The target was the probable polyketide biosynthesis zinc-dependent hydrolase BaeB.

Target sequence: MQGFHIPAAPPLYTNTFLLISDAGHAVVIDPAAEVDSYDEILKQHNATLTTILCTHGHYDHVGSAAALKAEWNATLYCEKADLAGDRMYPLSAADCGYTEGEQIAVDELRFTVWHTPGHTPGSVVLLCGEHLFCGDTLFAGSIGRTDLEGGSSAQMADSLRKLAQLPIPRETQVLPGHGEFSTFGAELDNNYYIRSALRGGNDIF

Starting minibinder: MFKYPEGSVVINSEEDDDYVTVYYKDEDGDEHSLTVDKEDPNVTIENGYIYVLDDDGDEYVFQYIREI

A model of the two together, with the target as the first chain:
Amino acid sequence: MQGFHIPAAPPLYTNTFLLISDAGHAVVIDPAAEVDSYDEILKQHNATLTTILCTHGHYDHVGSAAALKAEWNATLYCEKADLAGDRMYPLSAADCGYTEGEQIAVDELRFTVWHTPGHTPGSVVLLCGEHLFCGDTLFAGSIGRTDLEGGSSAQMADSLRKLAQLPIPRETQVLPGHGEFSTFGAELDNNYYIRSALRGGNDIF
Amino acid sequence: MFKYPEGSVVINSEEDDDYVTVYYKDEDGDEHSLTVDKEDPNVTIENGYIYVLDDDGDEYVFQYIREI
Repeated sequence: MQGFHIPAAPPLYTNTFLLISDAGHAVVIDPAAEVDSYDEILKQHNATLTTILCTHGHYDHVGSAAALKAEWNATLYCEKADLAGDRMYPLSAADCGYTEGEQIAVDELRFTVWHTPGHTPGSVVLLCGEHLFCGDTLFAGSIGRTDLEGGSSAQMADSLRKLAQLPIPRETQVLPGHGEFSTFGAELDNNYYIRSALRGGNDIF
Repeated sequence: MFKYPEGSVVINSEEDDDYVTVYYKDEDGDEHSLTVDKEDPNVTIENGYIYVLDDDGDEYVFQYIREI
């Protein structure tokens, strides 16, 4: 399999990802870049987009989701709680939501899903191989804000405690929705918000 | 300020120890490449983008698509 980091446009520079199986079936995660960015890579690899995985429903993560679904007849995943159909949450429908602990398979690509509400009520993280796609739940040295529509600092604290106890190897690469990449072990050891949540408080600020 | 040609799409990047090469298609479908020196003081790579400042002070901006 091959994986690509495809940054979306300024000013938010959302980190988006395209994974292609050996058989040429592709998965896009948080399709916020221009449709043409995905189409040209897919053509270069003689691949077909089959699956769209949204980590959450914010506008800066889903901007090309509907267009890519229509173009490729791809299956769109986004948690129902994030499907408001408004300016912040522009998707009003998806083909699938997520089940806790499920494994979504596209050939050898296997995504394990966990719900991590806090930044949004429908936030999830996706583990595939050595990559953790964590949207806006966990950043390098930080977390997603919890004060936007549907956000909850108490849910984020619970989600960080949960995340820290999941069977995720320490060497796993953390691929957030914004900012630099890190390792899961570094975040467990040094992320103030994870450390604060593990001390048992719901007030992690 | 310059961006890479309007309507262009980055299709791949290659990197070695010293250089990044960006491959892109223009709006007519013609393929191009640009190689930048990572140590060039006129080159900045951040937020998934490559910024190249030319001698006239204009800035070229390229999406940096990389393998993970």

All structures and effects on binding described here were computed, and none was tested by experiment.

## Mutant 1: position 2

With serine in place of the binder's Phe2, predicted affinity was essentially unaltered. Neither the aromatic ring nor the small hydroxyl side chain made a lasting contact with the target from this loop, so the interface apparently had little to lose. The starting sequence remained the working design.

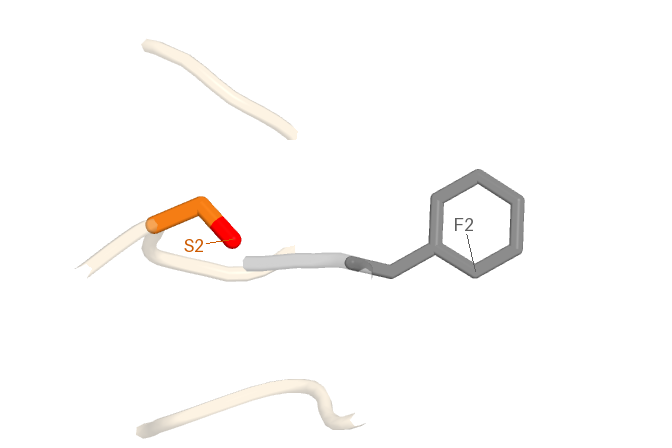
Serine in place of Phe2, with the old binder laid onto the new pose and no target residue near enough to draw; close-ups show old side chains in gray, new ones in orange and target residues in blue. These views use one predicted model apiece and draw its polar contacts as dashes; a bond that most other predictions lack is treated as absent in the text.

## Mutant 2: positions 11 and 66

The mutant with proline in place of Ile11 and glutamate in place of Arg66 was predicted to bind more weakly than the working design. Ile11, in the binder's first strand, had rested against Gln44 of a target helix. Proline gave up that contact, and the binder's Val9 and Lys25 also lost packing against the helix. Glu66, in the binder's C-terminal tail, kept the main-chain hydrogen bond to target His5. Proline lacks an amide hydrogen and may have distorted the strand, although the charge reversal could also have contributed. Neither edit was kept.

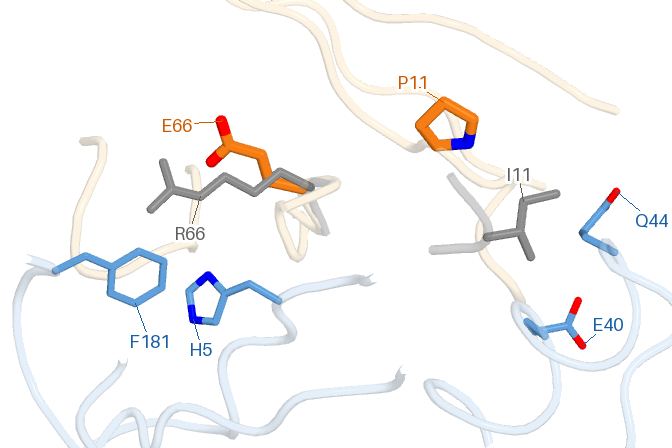
Proline in place of Ile11 and glutamate in place of Arg66, with target His5, Glu40, Gln44 and Phe181.

## Mutant 3: position 65

The binder received threonine in place of Ile65, and the result was a steep decline in predicted binding. Ile65 had extended from the tail into a hydrophobic patch formed by target Phe4, Ile6 and Ile41. The mutant could not be placed reliably on the target, so its contacts were unknown. Threonine is branched like isoleucine but carries a hydroxyl, which was probably costly to bury among nonpolar groups. The edit was dropped.

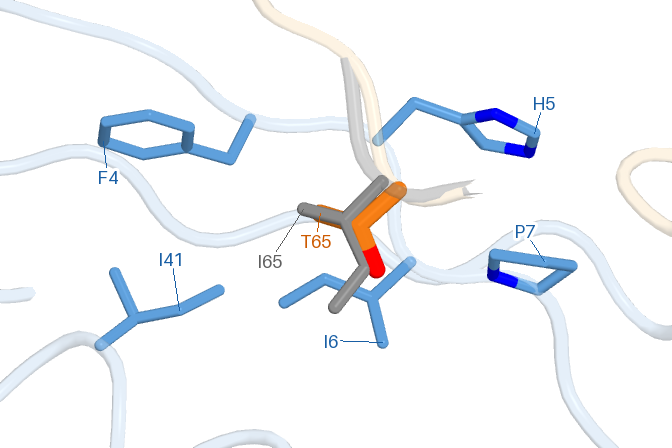
Threonine in place of Ile65, with target Phe4, His5, Ile6, Pro7 and Ile41.

## Mutant 4: positions 65 and 68

The outcome of threonine in place of Ile65, together with leucine in place of Ile68, was a large predicted loss of binding. The binder's terminal Ile68 had made a main-chain hydrogen bond to target Gly3 and nestled among residues including Phe4, Phe17, His131 and Phe133. Again no trustworthy pose emerged. Since Thr65 alone had been enough for such a loss, this mutant revealed little about leucine except that it offered no rescue. Both edits were set aside.

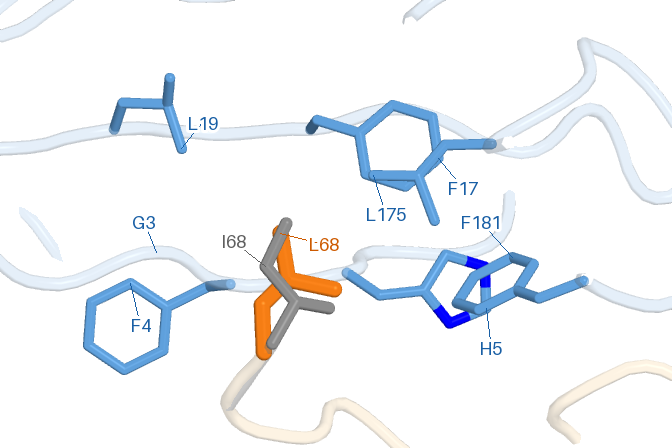
Leucine in place of Ile68, with target residues including Gly3, Phe4, Phe17 and Leu175.

## Mutant 5: positions 47 and 66

Tyrosine was assessed in place of both Asn47 and Arg66, and the predicted verdict was a loss. The binder's loop residue 47 lay against target Tyr13 before and after. Tyr66 preserved the main-chain bond to target His5 and added packing on His5 and Phe181, while the binder's Lys25 lost its packing on target Glu40. The extra aromatic contact thus brought no net benefit, and the cost could not be assigned to either edit. The working design stood.

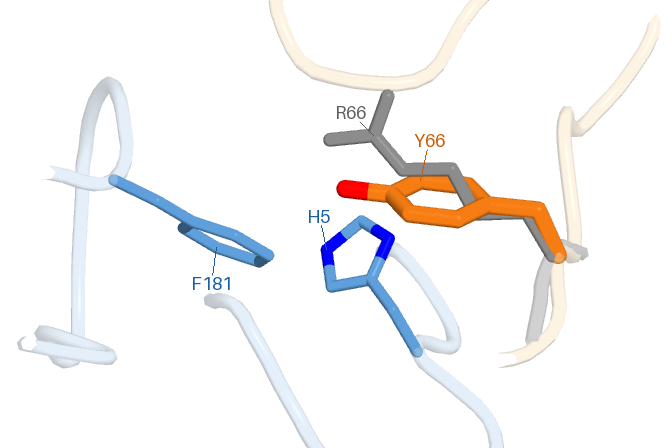
Tyrosine in place of Arg66, with target His5 and Phe181.

## Mutant 6: positions 48 and 67

With aspartate in place of Gly48 and histidine in place of Glu67, computed affinity stayed about level. The binder's loop glycine had only grazed target Pro7, whereas aspartate lay against both His5 and Pro7. In the tail, histidine exchanged the glutamate's hydrogen bond to target Gln2 for packing on Phe4. The binder's Ile11 and Lys25 lost some contact with the target helix. Gains and losses may have cancelled, and neither edit was retained.

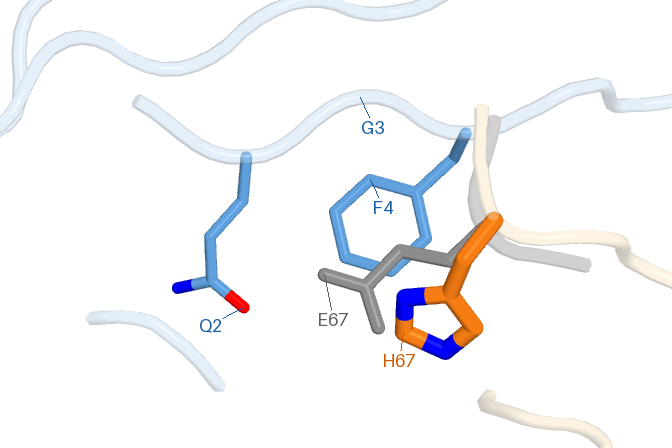
Histidine in place of Glu67, with target Gln2, Gly3 and Phe4.

## Mutant 7: position 67

The mutant carrying valine in place of Glu67 was modelled as binding more weakly than the working design. Like histidine, valine met target Phe4 and gave up the hydrogen bond to Gln2, and the binder's Ile11 again parted from target Gln44. The milder result with histidine might have reflected its polar ring or the accompanying Asp48. A small hydrophobic side chain seemed a poor substitute here, and Glu67 stayed.

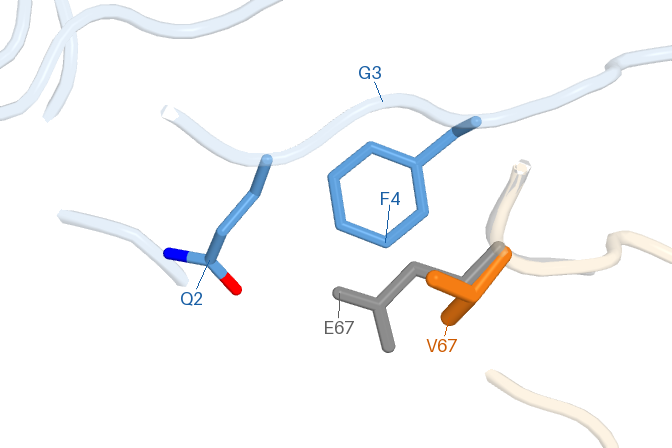
Valine in place of Glu67, with target Gln2, Gly3 and Phe4.

## Mutant 8: position 64

Lysine was introduced in place of Tyr64, and predicted binding improved. Both side chains, at the start of the binder's tail, merely brushed target His5 and Pro7. The differences appeared along the target helix: the binder's Val10 and Ile11 gained hydrogen bonds involving the backbone with target Ser37 and Gln44, respectively, while some packing on Glu40 and Gln44 disappeared. Local contacts did not explain the gain, which may have come from a slight reseating of the binder. This mutant became the working design.

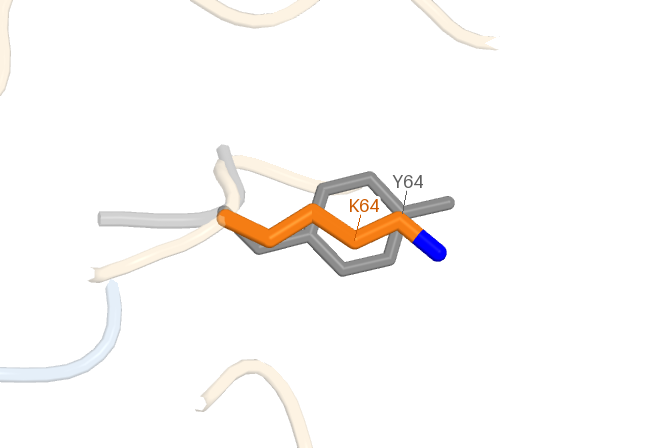
Lysine in place of Tyr64, with no target residue near enough to draw.

## Mutant 9: position 12

Glutamine in place of Asn12 produced no real change in predicted binding. The asparagine, in the binder's first strand, had scarcely reached target Gln44, while the longer amide packed against target Phe4. Neighboring contacts were reshuffled, with the binder's Ile11 regaining target Gln44 but losing Glu40. These exchanges apparently balanced, and the edit was not adopted.

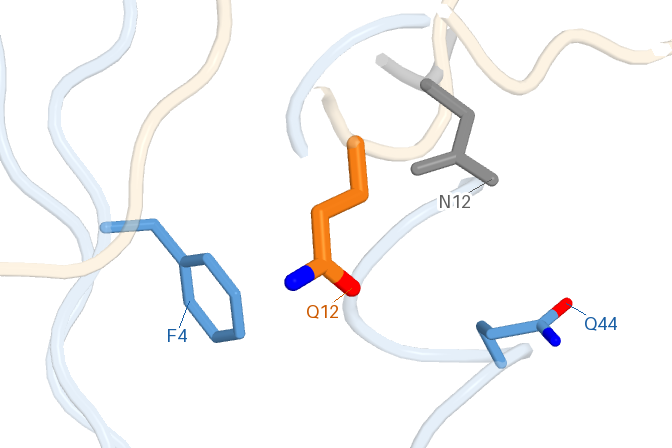
Glutamine in place of Asn12, with target Phe4 and Gln44.

## Mutant 10: positions 65 and 68

For valine in place of Ile65 with leucine in place of Ile68, the computed verdict was a gain. In the working design, Ile65 had touched target Phe4 and Ile41; valine settled against Ile6. Leu68 kept the main-chain bond to target Gly3 and the packing on Phe4, Phe17 and His131, but traded His5 and Phe133 for Leu175 and Phe181. The binder's Lys25 also gained a hydrogen bond to target Gln44.

Valine has nearly the shape of threonine, so the contrast with mutant 4 suggested that polarity had been the problem at position 65, although that mutant also lacked Lys64. Neither edit could be credited separately, and both entered the working design.

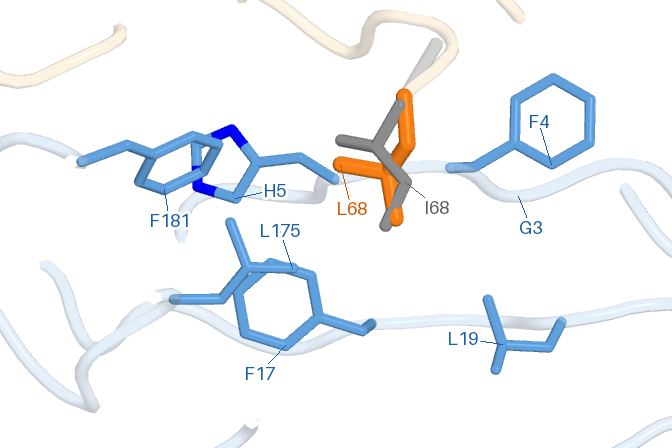
Leucine in place of Ile68, with target residues including Phe4, Phe17, Leu175 and Phe181.

## Mutant 11: positions 9 and 47

With glutamine in place of Val9 and valine in place of Asn47, predicted affinity was severely compromised. The binder's Val9 had fitted against Asp36 and Glu40 of the target helix, and Asn47 against target Tyr13. The mutant yielded no dependable pose. A longer polar side chain may have crowded the helix, or valine may have strained a loop suited to asparagine, which adopts turn conformations more readily. Both edits were discarded.

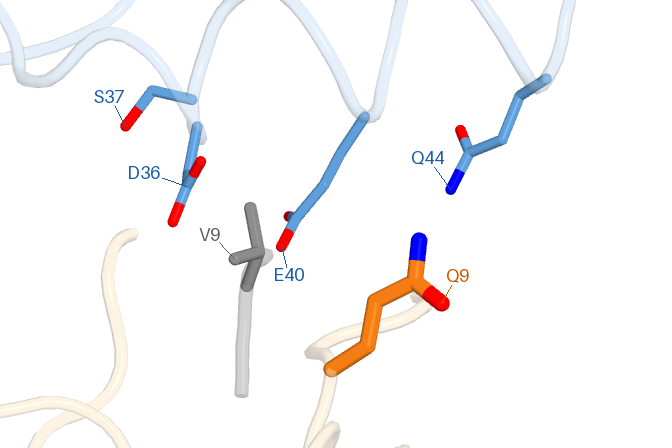
Glutamine in place of Val9, with target Asp36, Ser37, Glu40 and Gln44.

## Mutant 12: positions 46 and 64

The mutant with arginine in place of Glu46 and tyrosine in place of Lys64 was predicted to bind far more weakly than the working design. The binder's strand residue 46 went from no stable contact to a glancing one with target Tyr13, and position 64 remained at the fringe of target His5 and Pro7. The binder's Tyr49 and Tyr51 even gained contacts, so the interface offered no explanation. The loss agreed with the earlier preference for Lys64, but arginine might have shared the blame. Neither edit was kept.

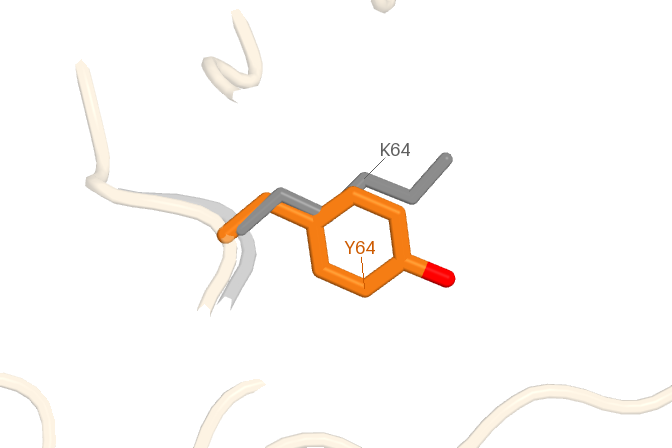
Tyrosine in place of Lys64, with no target residue near enough to draw.

## Mutant 13: position 49

The binder was given phenylalanine in place of Tyr49, with no appreciable change in expected binding. The tyrosine, in the binder's fifth strand, had hydrogen-bonded to the backbone of target Pro7 and Ala8. Phenylalanine lost those bonds but preserved the packing on target Pro7, Ala8, Pro10 and Tyr13. The ring therefore seemed to matter more than the hydroxyl, whose bonds may only have repaid the cost of removing it from water. The working design was unchanged.

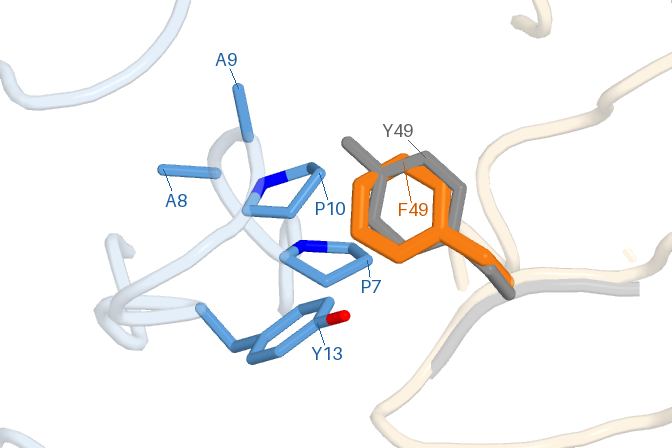
Phenylalanine in place of Tyr49, with target Pro7, Ala8, Ala9, Pro10 and Tyr13.

## Mutant 14: positions 25 and 49

The outcome of isoleucine in place of Lys25, combined with phenylalanine in place of Tyr49, was a predicted gain in binding. Phe49 behaved as before. Lys25, in the binder's second strand, had formed a salt bridge with target Glu40 and a hydrogen bond to Gln44, both of which residues isoleucine hardly touched.

Because Phe49 alone had been neutral, the gain pointed to Ile25, by itself or in concert with Phe49. Direct contacts did not account for it, but exposed salt bridges often contribute little, and isoleucine may have steadied the strand. Both edits were carried forward.

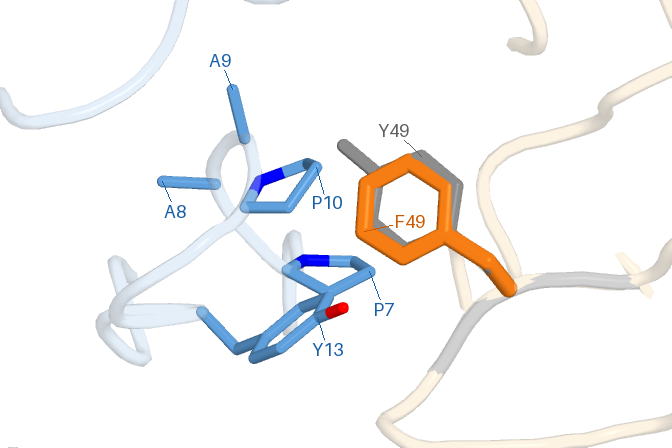
Phenylalanine in place of Tyr49, with the target loop and its approach, Pro7 to Pro10, and Tyr13.

## Mutant 15: positions 34 and 39

Lysine in place of Leu34 and serine in place of Glu39 drew a neutral predicted verdict. Neither binder position, one in the third strand and the other in a loop, engaged the target steadily before or after. A new contact between the binder's Phe2 and target Pro10 made no evident difference, and the edits were left out.

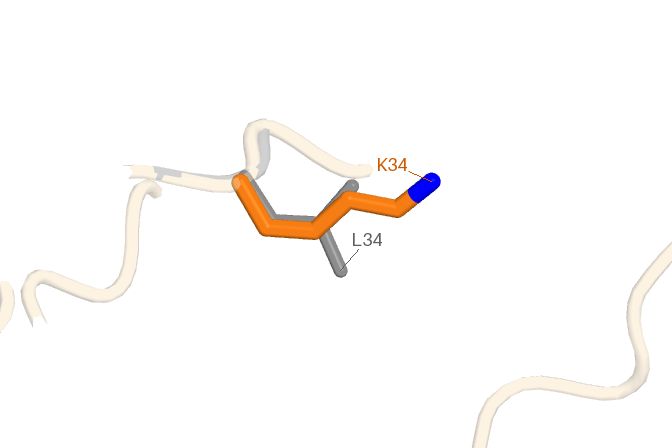
Lysine in place of Leu34, with no target residue near enough to draw.

## The resulting design

Mutant 14 was the best design overall, combining Ile25, Phe49, Lys64, Val65 and Leu68. It had a confidently modelled interface and was predicted to bind far better than the starting minibinder.

Final sequence: MFKYPEGSVVINSEEDDDYVTVYYIDEDGDEHSLTVDKEDPNVTIENGFIYVLDDDGDEYVFQKVREL

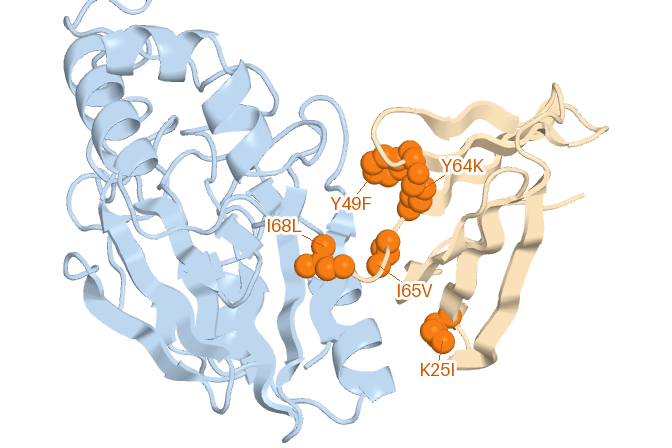
The final complex, with the target in pale blue, the binder in pale orange and the side chains that differ from the start as orange spheres.

The predictions favored a binder whose tail ran along the target's N-terminal strand, with main-chain hydrogen bonds from positions 66 and 68 to target His5 and Gly3. They favored aliphatic side chains at 65 and 68, best as valine beside target Ile6 paired with leucine among target Phe4, Phe17, Leu175 and Phe181. Glu67 supplied a hydrogen bond to target Gln2, and lysine was preferred to tyrosine at 64.

Elsewhere, the favored binder laid an aromatic ring at 49, with or without a hydroxyl, against target Pro7, Pro10 and Tyr13. Its Val9 and Ile11 covered the target helix from Asp36 to Gln44, with no need for a salt bridge from position 25. Its Asn47 rested on target Tyr13, and its Gln63, never varied, hydrogen-bonded to target Pro7 and Ser37.

The predictions argued most clearly against threonine at 65, and also against valine at 67. Proline at 11, glutamine at 9, arginine at 46 and the replacements of Asn47 and Arg66 warranted caution, though each had been tested only alongside another edit.